# Designing a minibinder against flagellar protein FliT

FliT target sequence: MSPPMHSVQSLQDEVSEIRIAMSREEFEVMPHMLDVHDLHVQEYCKHADVAQDRDAVQALQAMQQELVRMMRERQRKLLELIRAQRTSATASRAYARVGRI

Starting binder sequence: IEELEKMLEELKGLGPTDPRFGAAAIMLLAGLIKAKQDQIIETFKLLASGNASEEEIKEVEEIFRELNEIFEEILETLEEAEEEMEEIEAAEEE

All structures and binding changes here come from a computational model that judges predicted interfaces, not from measurement.

## Candidate 1: I26K/F44E/V60R

What happens when charged side chains replace three hydrophobic ones?

Result: The swaps are predicted to be harmful, so the starting design remains the reference. Binder Ile26, on helix 2, nestles against target Val41, Tyr44, Cys45, Val57 and Leu60. Lysine loses the first three, probably because its charge suits this greasy patch poorly. Binder Glu44 gains a salt bridge to target Arg74, but Arg60 only grazes target Leu79, where valine packed.

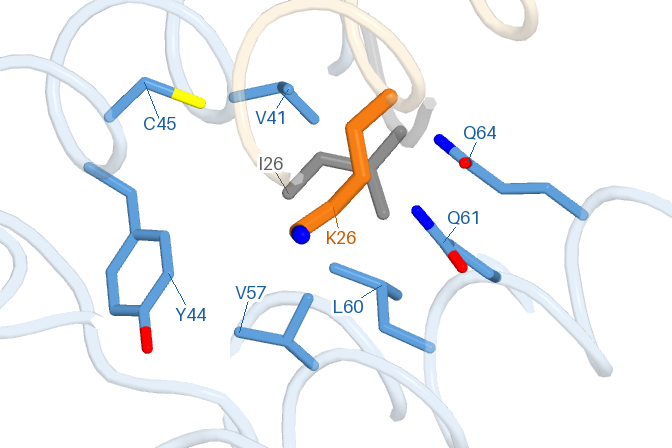
I26K, with the old side chain gray, the new one orange, and target residues including Val41, Val57 and Leu60 blue. Here and below, any dashes link polar atoms that lie close in one sampled model; some don't hold up in repeat predictions, and the text doesn't count them.

## Candidate 2: A30R/G31R/F71K

How does the binder fare with three more positive charges?

Result: By the model, it is less likely to bind. Binder Arg30 pairs with target Asp38, while binder Arg31 finds no lasting partner. On helix 3, Lys71 gives up phenylalanine's contacts with target Gln65 and Arg69 and lies near target Arg72. Lost packing and charge repulsion may outweigh the new salt bridge.

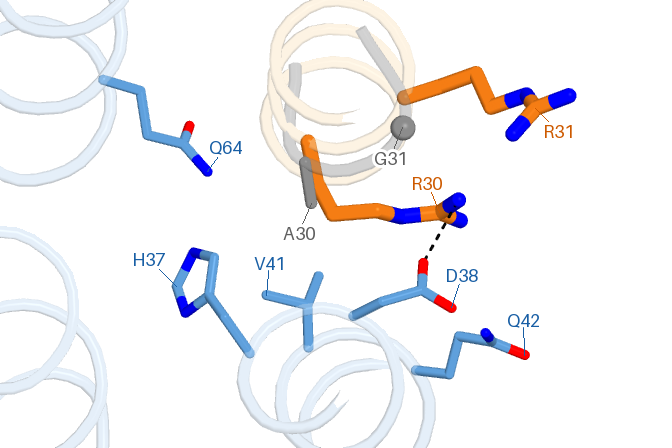
A30R/G31R beside target His37, Asp38 and Val41.

## Candidate 3: E54P/E61G

What follows when proline and glycine replace two helix 3 glutamates?

Result: This pair is predicted to be very harmful. In the reference, binder Glu54 forms salt bridges with target Arg83 and Arg86, and binder Glu61 with the same Arg83. The model cannot place the candidate reliably. Both the missing charges and the tendency of proline and glycine to destabilize helices could contribute.

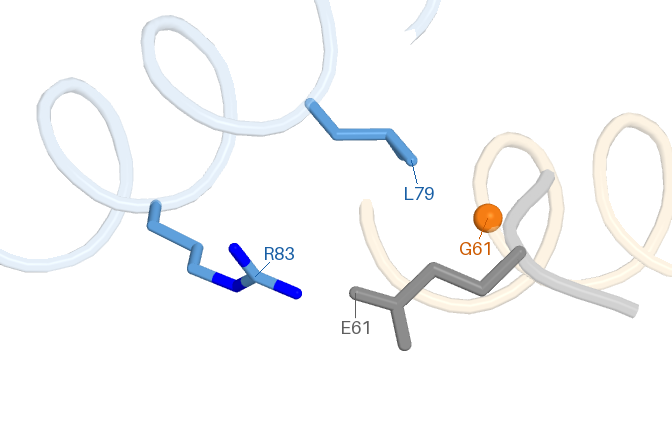
E61G with target Leu79 and Arg83.

## Candidate 4: I33L/F44I/L47I

Does reshaping three hydrophobic side chains on helix 2 matter?

Result: The swaps are predicted to be helpful, and this candidate becomes the reference. Binder Leu33 keeps isoleucine's partners, including target Leu34, Leu67 and Met71. Binder Ile44 rests against target Phe27 and Leu78, whereas phenylalanine only brushed the latter, and binder Ile47 now reaches Leu78 too. A closer hydrophobic fit is plausible, though no swap is tested alone.

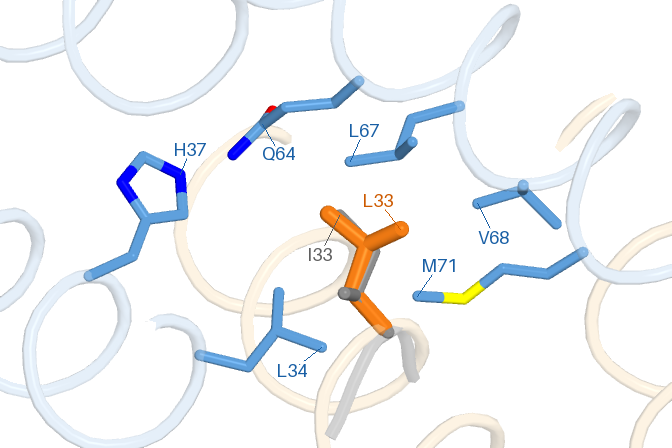
I33L among target Leu34, Leu67, Val68 and Met71.

## Candidate 5: I26V/L29P/Q37H

What do valine, proline and histidine do along helix 2?

Result: Binding becomes much less likely, by the model. Binder Val26 no longer reaches target Tyr44, Cys45 or Val57. Binder Pro29 loses target Gln61 and Gln65 and, lacking a backbone amide hydrogen, may distort the helix. Binder His37 adds a contact with target Phe27, apparently too little to compensate.

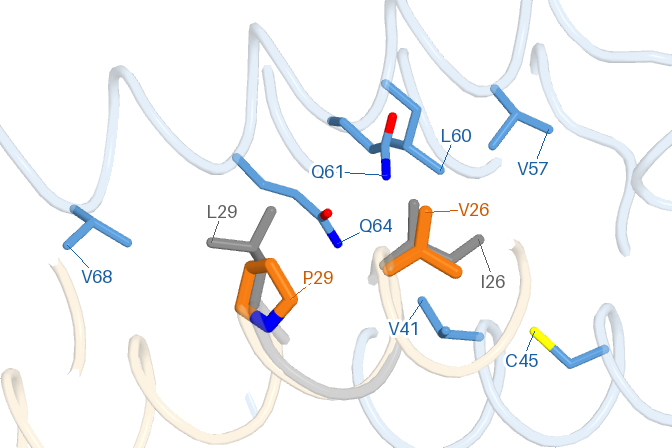
I26V/L29P near target Val41, Val57, Gln61 and Gln64.

## Candidate 6: G22L/Q37I

What if a glycine and a glutamine on helix 2 become branched hydrophobic residues?

Result: The model rates this candidate more likely to bind, making it the new reference. Binder Gly22 had no side chain to offer, but leucine lies against target Val50, Arg54, Val57 and Gln58. Binder Ile37 loses target Met71 but keeps Met30, Pro31 and Leu34, nonpolar neighbors that probably suit it better than glutamine. Either swap, or both, may be responsible.

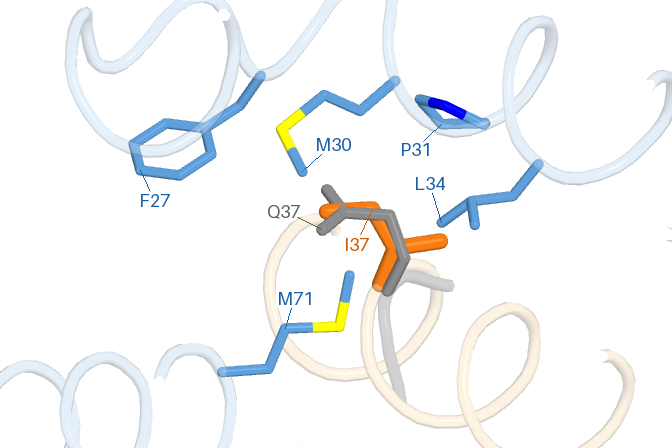
Q37I beside target Met30, Pro31 and Leu34.

## Candidate 7: M27I/A30V

How does helix 2 respond to two beta-branched side chains a turn apart?

Result: They are predicted to be harmless but no real advance, so the reference stands. Binder Ile27 and Val30 both lose target Val41, with the valine meeting target His37 and Asp38 instead. Binder Lys34 gains a salt bridge to that aspartate, while binder Ile26 loses its backbone hydrogen bond to target Gln64. The changes seem to cancel.

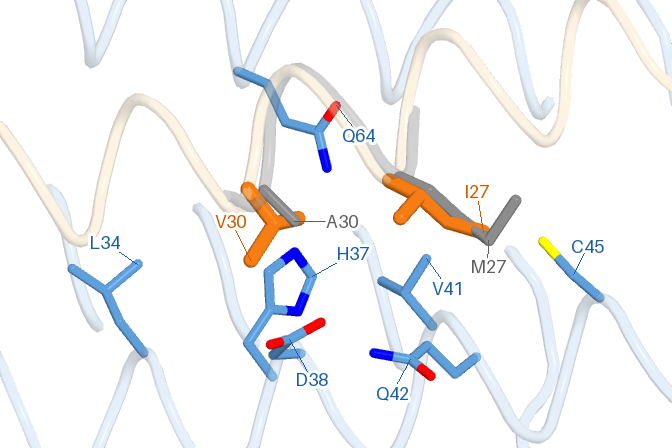
M27I/A30V with target His37, Asp38, Val41 and Cys45.

## Candidate 8: K36L/Q39V/F71Y

What comes of making two helix 2 positions nonpolar and adding a hydroxyl to binder Phe71?

Result: Binding is about as likely as before, by the model, and the swaps are not kept. Binder Leu36 touches target Val68 and Met71 just as lysine did, and binder position 39 stays peripheral. Binder Tyr71 holds target Val68 and Arg72 but lets go of Gln65 and Arg69.

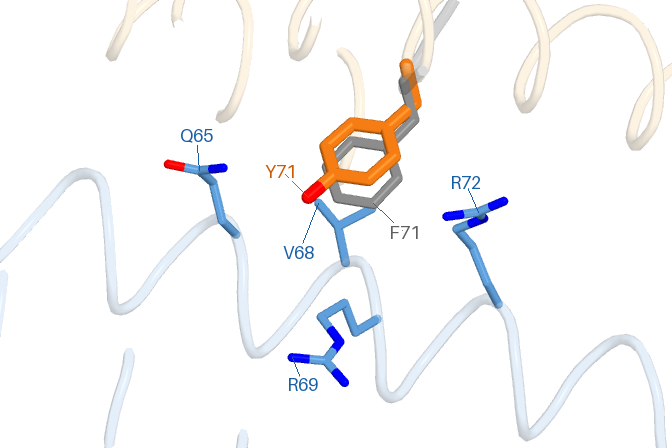
F71Y beside target Gln65, Val68, Arg69 and Arg72.

## Candidate 9: M27I/L29M/K36L

How do two hydrophobic exchanges combine with leucine at binder position 36?

Result: The combination is predicted to be neutral, leaving the reference in place. Binder Ile27 and Leu36 retain their predecessors' partners, and Met29 keeps target Gln64 and Gln65 while losing Gln61. These positions appear to accept several side chains.

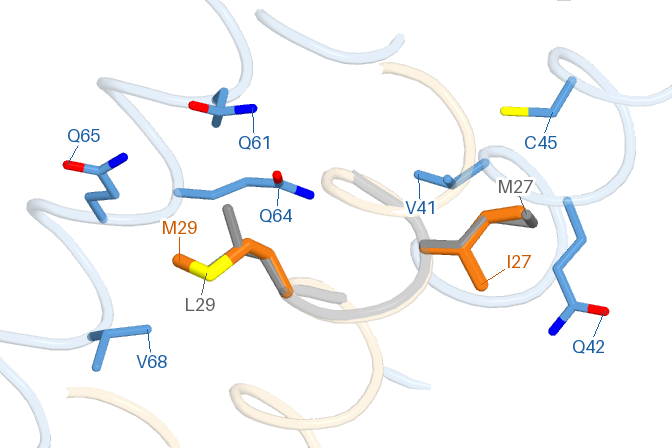
M27I/L29M near target Val41, Cys45, Gln64 and Gln65.

## Candidate 10: A30Y/L33W/E61R

What is the effect of two large aromatics and a charge reversal?

Result: The candidate is far less likely to bind, by the model, and docks differently. Binder Tyr30 sits near target Phe27 and Arg74, whereas alanine met target Val41. Binder Trp33 leaves target Gln64, Leu67 and Val68, and binder Arg61 loses glutamate's salt bridge to target Arg83. The rings may be too bulky for the original arrangement, and the reversed charge may also oppose it.

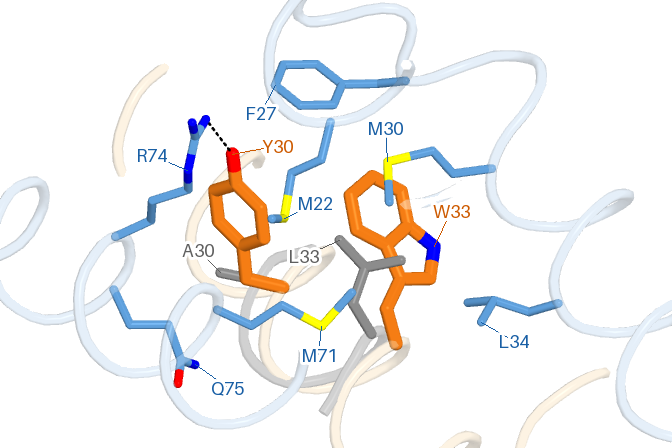
A30Y/L33W with target Phe27, Met71 and Arg74, the old binder overlaid on the new pose.

## Candidate 11: I40T/I44V/F71E

What if two binder isoleucines shrink and Phe71 turns acidic?

Result: The model predicts harm. Binder Ile40 spans target Phe27, Met71, Gln75 and Leu78, but threonine keeps only Phe27. Binder Val44 preserves isoleucine's contacts. Binder Glu71 forms a salt bridge with target Arg72 yet loses Gln65 and Arg69, suggesting that the charge pair cannot repay the combined loss of packing.

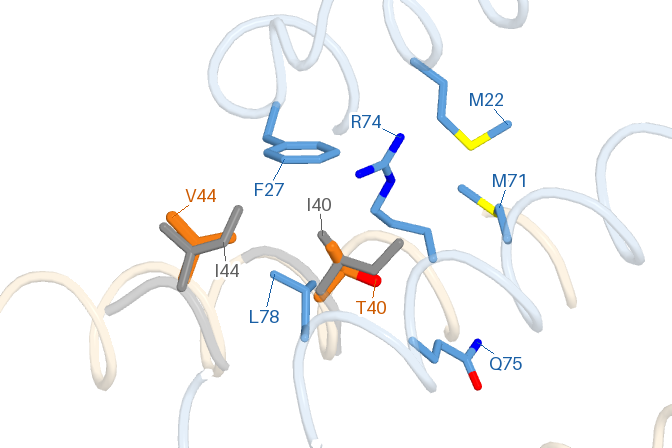
I40T/I44V among target Phe27, Met71, Gln75 and Leu78.

## Candidate 12: I26A/A30S/L33K

How do alanine, serine and lysine fare on successive turns of helix 2?

Result: Together they are predicted to be highly harmful. Binder Ala26 withdraws almost entirely from the patch around target Val41. Binder Ser30 and Lys33 form hydrogen bonds to target Asp38 and Gln64, respectively, but the lysine sits among target Leu34, Leu67 and Met71. Vacating one hydrophobic patch and bringing charge to another is probably costly.

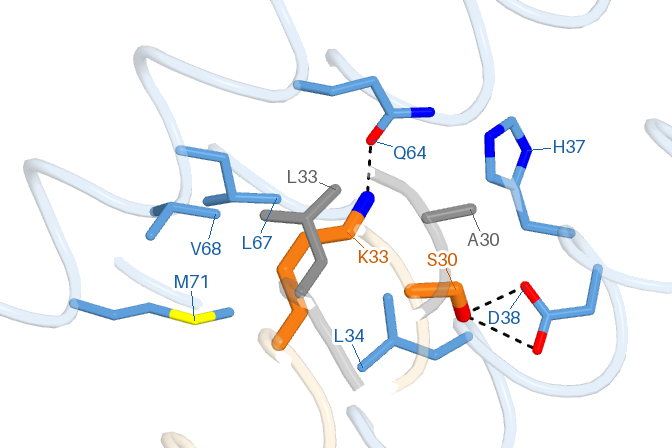
A30S/L33K beside target Leu34, Asp38, Gln64 and Leu67.

## Candidate 13: I26E/K34F/I44F

What happens with an acid at binder position 26 and phenylalanines at 34 and 44?

Result: The model finds binding much less likely and settles on no reliable placement. The swaps remove binder Lys34's salt bridge to target Asp35, undo F44I, and put a charge where binder Ile26 met target Val41, Val57 and Leu60. Any of these could matter, and there are no new contacts to tell them apart.

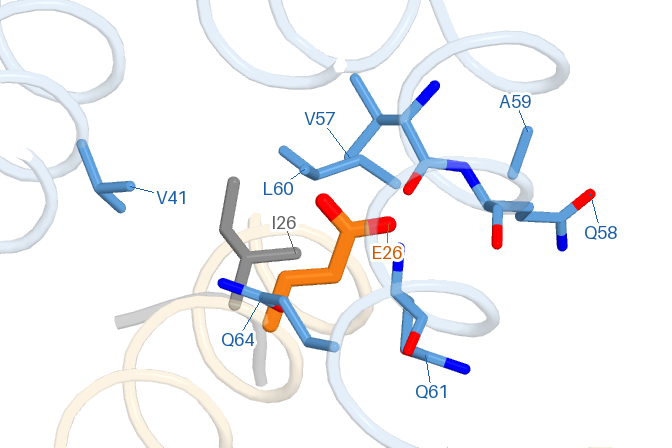
I26E overlaid on the reference pose, near target Val41, Val57 and Leu60.

## Candidate 14: I40A/N68S/L78E

What follows from shortening two side chains and making binder Leu78 acidic?

Result: These swaps are predicted to be harmful. Binder Ala40 loses target Phe27 and Met71 and scarcely reaches target Gln75 and Leu78. Binder Ser68 only skims target Arg72, while binder Glu78 makes hydrogen bonds to target Gln61 and Gln65. As with threonine, reduced packing at binder position 40 is a likely contributor.

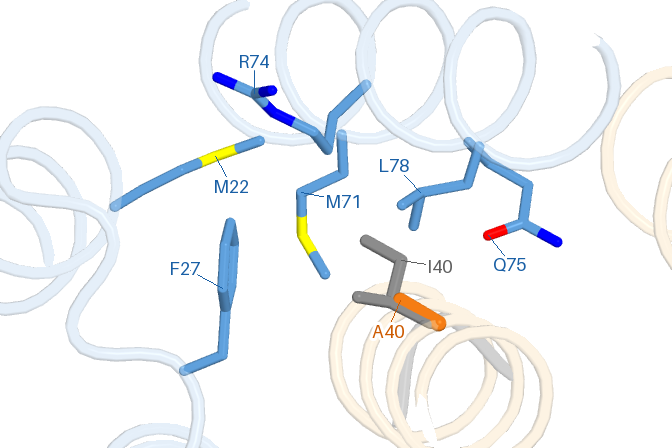
I40A with target Phe27, Met71, Gln75 and Leu78.

## Candidate 15: L29A/I37F/F71Y

How does a smaller residue at binder position 29 combine with new aromatics at 37 and 71?

Result: This design is less likely to bind, by the model. Binder Phe37 adds target Met22, Phe27 and Met71, but binder Ile40 and Ile41 lose that same Phe27, so the ring may displace its neighbors. Binder Ala29 and Tyr71 also both give up target Gln65.

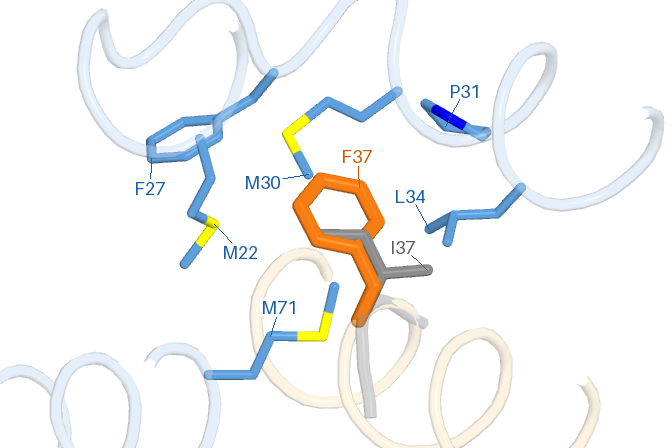
I37F among target Met22, Phe27, Met30 and Met71.

## Candidate 16: Q39V/F71Y

What do these two swaps do with binder Lys36 left in place?

Result: They are predicted to be very harmful. The binder shifts, its Tyr71 touches only target Gln65, and its Val39 has no stable partner. Binder Leu22 loses target Arg54, Val57 and Gln58. Candidate 8 differs only by K36L, so that leucine seems to offset the pair, although the contacts do not explain how.

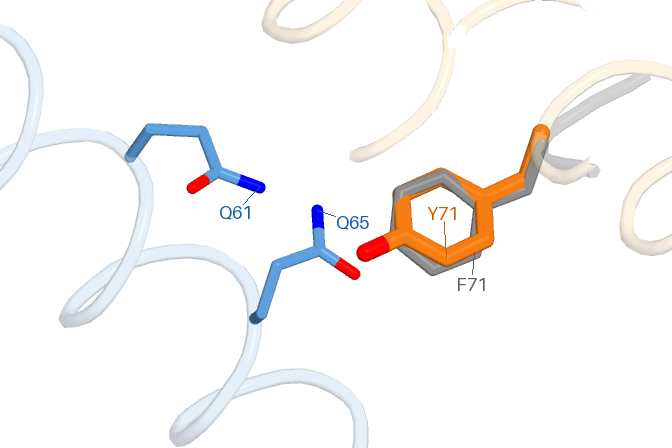
F71Y with target Gln61 and Gln65, the old binder overlaid on the new pose.

## Candidate 17: A24V/L29E/K36L

What if helix 2 takes a glutamate between two nonpolar swaps?

Result: The set is predicted to be harmless, with no clear gain, and the reference stays. Binder position 24 still makes no lasting contact. Binder Glu29 loses target Gln65 but forms a hydrogen bond to Gln61, and binder Leu36 adds target Arg72. The target's polar glutamines may explain why a charge is tolerated here.

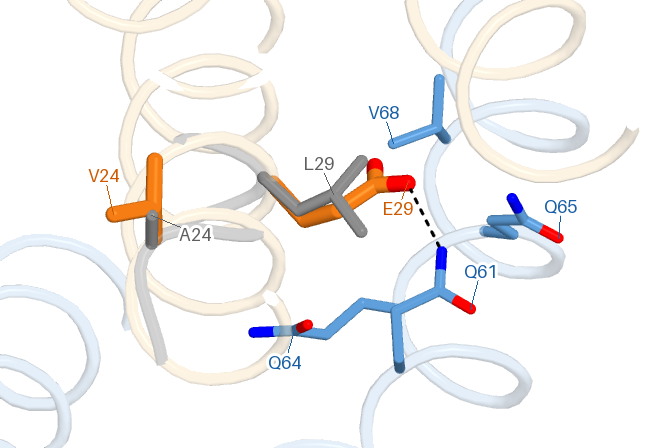
A24V/L29E with target Gln61, Gln64 and Gln65.

## The design carrying G22L/I33L/Q37I/F44I/L47I

The best design is candidate 6, which includes the swaps of candidate 4. By the model, it is far more likely to bind than the starting design, and its interface is predicted with confidence.

Final binder sequence: IEELEKMLEELKGLGPTDPRFLAAAIMLLAGLLKAKIDQIIETIKLIASGNASEEEIKEVEEIFRELNEIFEEILETLEEAEEEMEEIEAAEEE

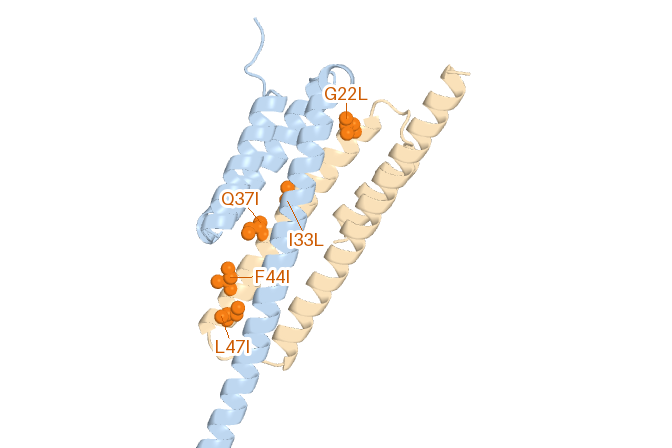
The final complex, with the target pale blue, the binder pale orange, and side chains that differ from the start as orange spheres.

## What FliT wants from a binder

The predictions favor a stripe of medium-sized aliphatic side chains along binder helix 2. Leu22 and Ile26 cover the patch around target Val57, Leu33 meets target Leu34, Leu67 and Met71, and binder isoleucines 37, 40, 44 and 47 follow the surface formed by target Pro31, Phe27, Leu78 and Ile82. Binder positions 27, 29 and 36 appear more forgiving, and position 30 accepts alanine or valine.

On helix 3, they favor keeping Phe64 and Phe71 against the target stretch from Gln65 to Leu79, with binder glutamates 54, 61 and 72 facing the target's arginines.

Designs predicted to fare worse include those that shrink binder position 26 or 40, put charge at 26, 33 or 71, add bulky rings at 30, 33 or 37, or introduce proline into a helix. Tyrosine at 71 is tolerated in only one combination. Because the swaps come in groups, these are inferred patterns, but the predictions repeatedly favor preserving hydrophobic packing over trading it for a new salt bridge or hydrogen bond.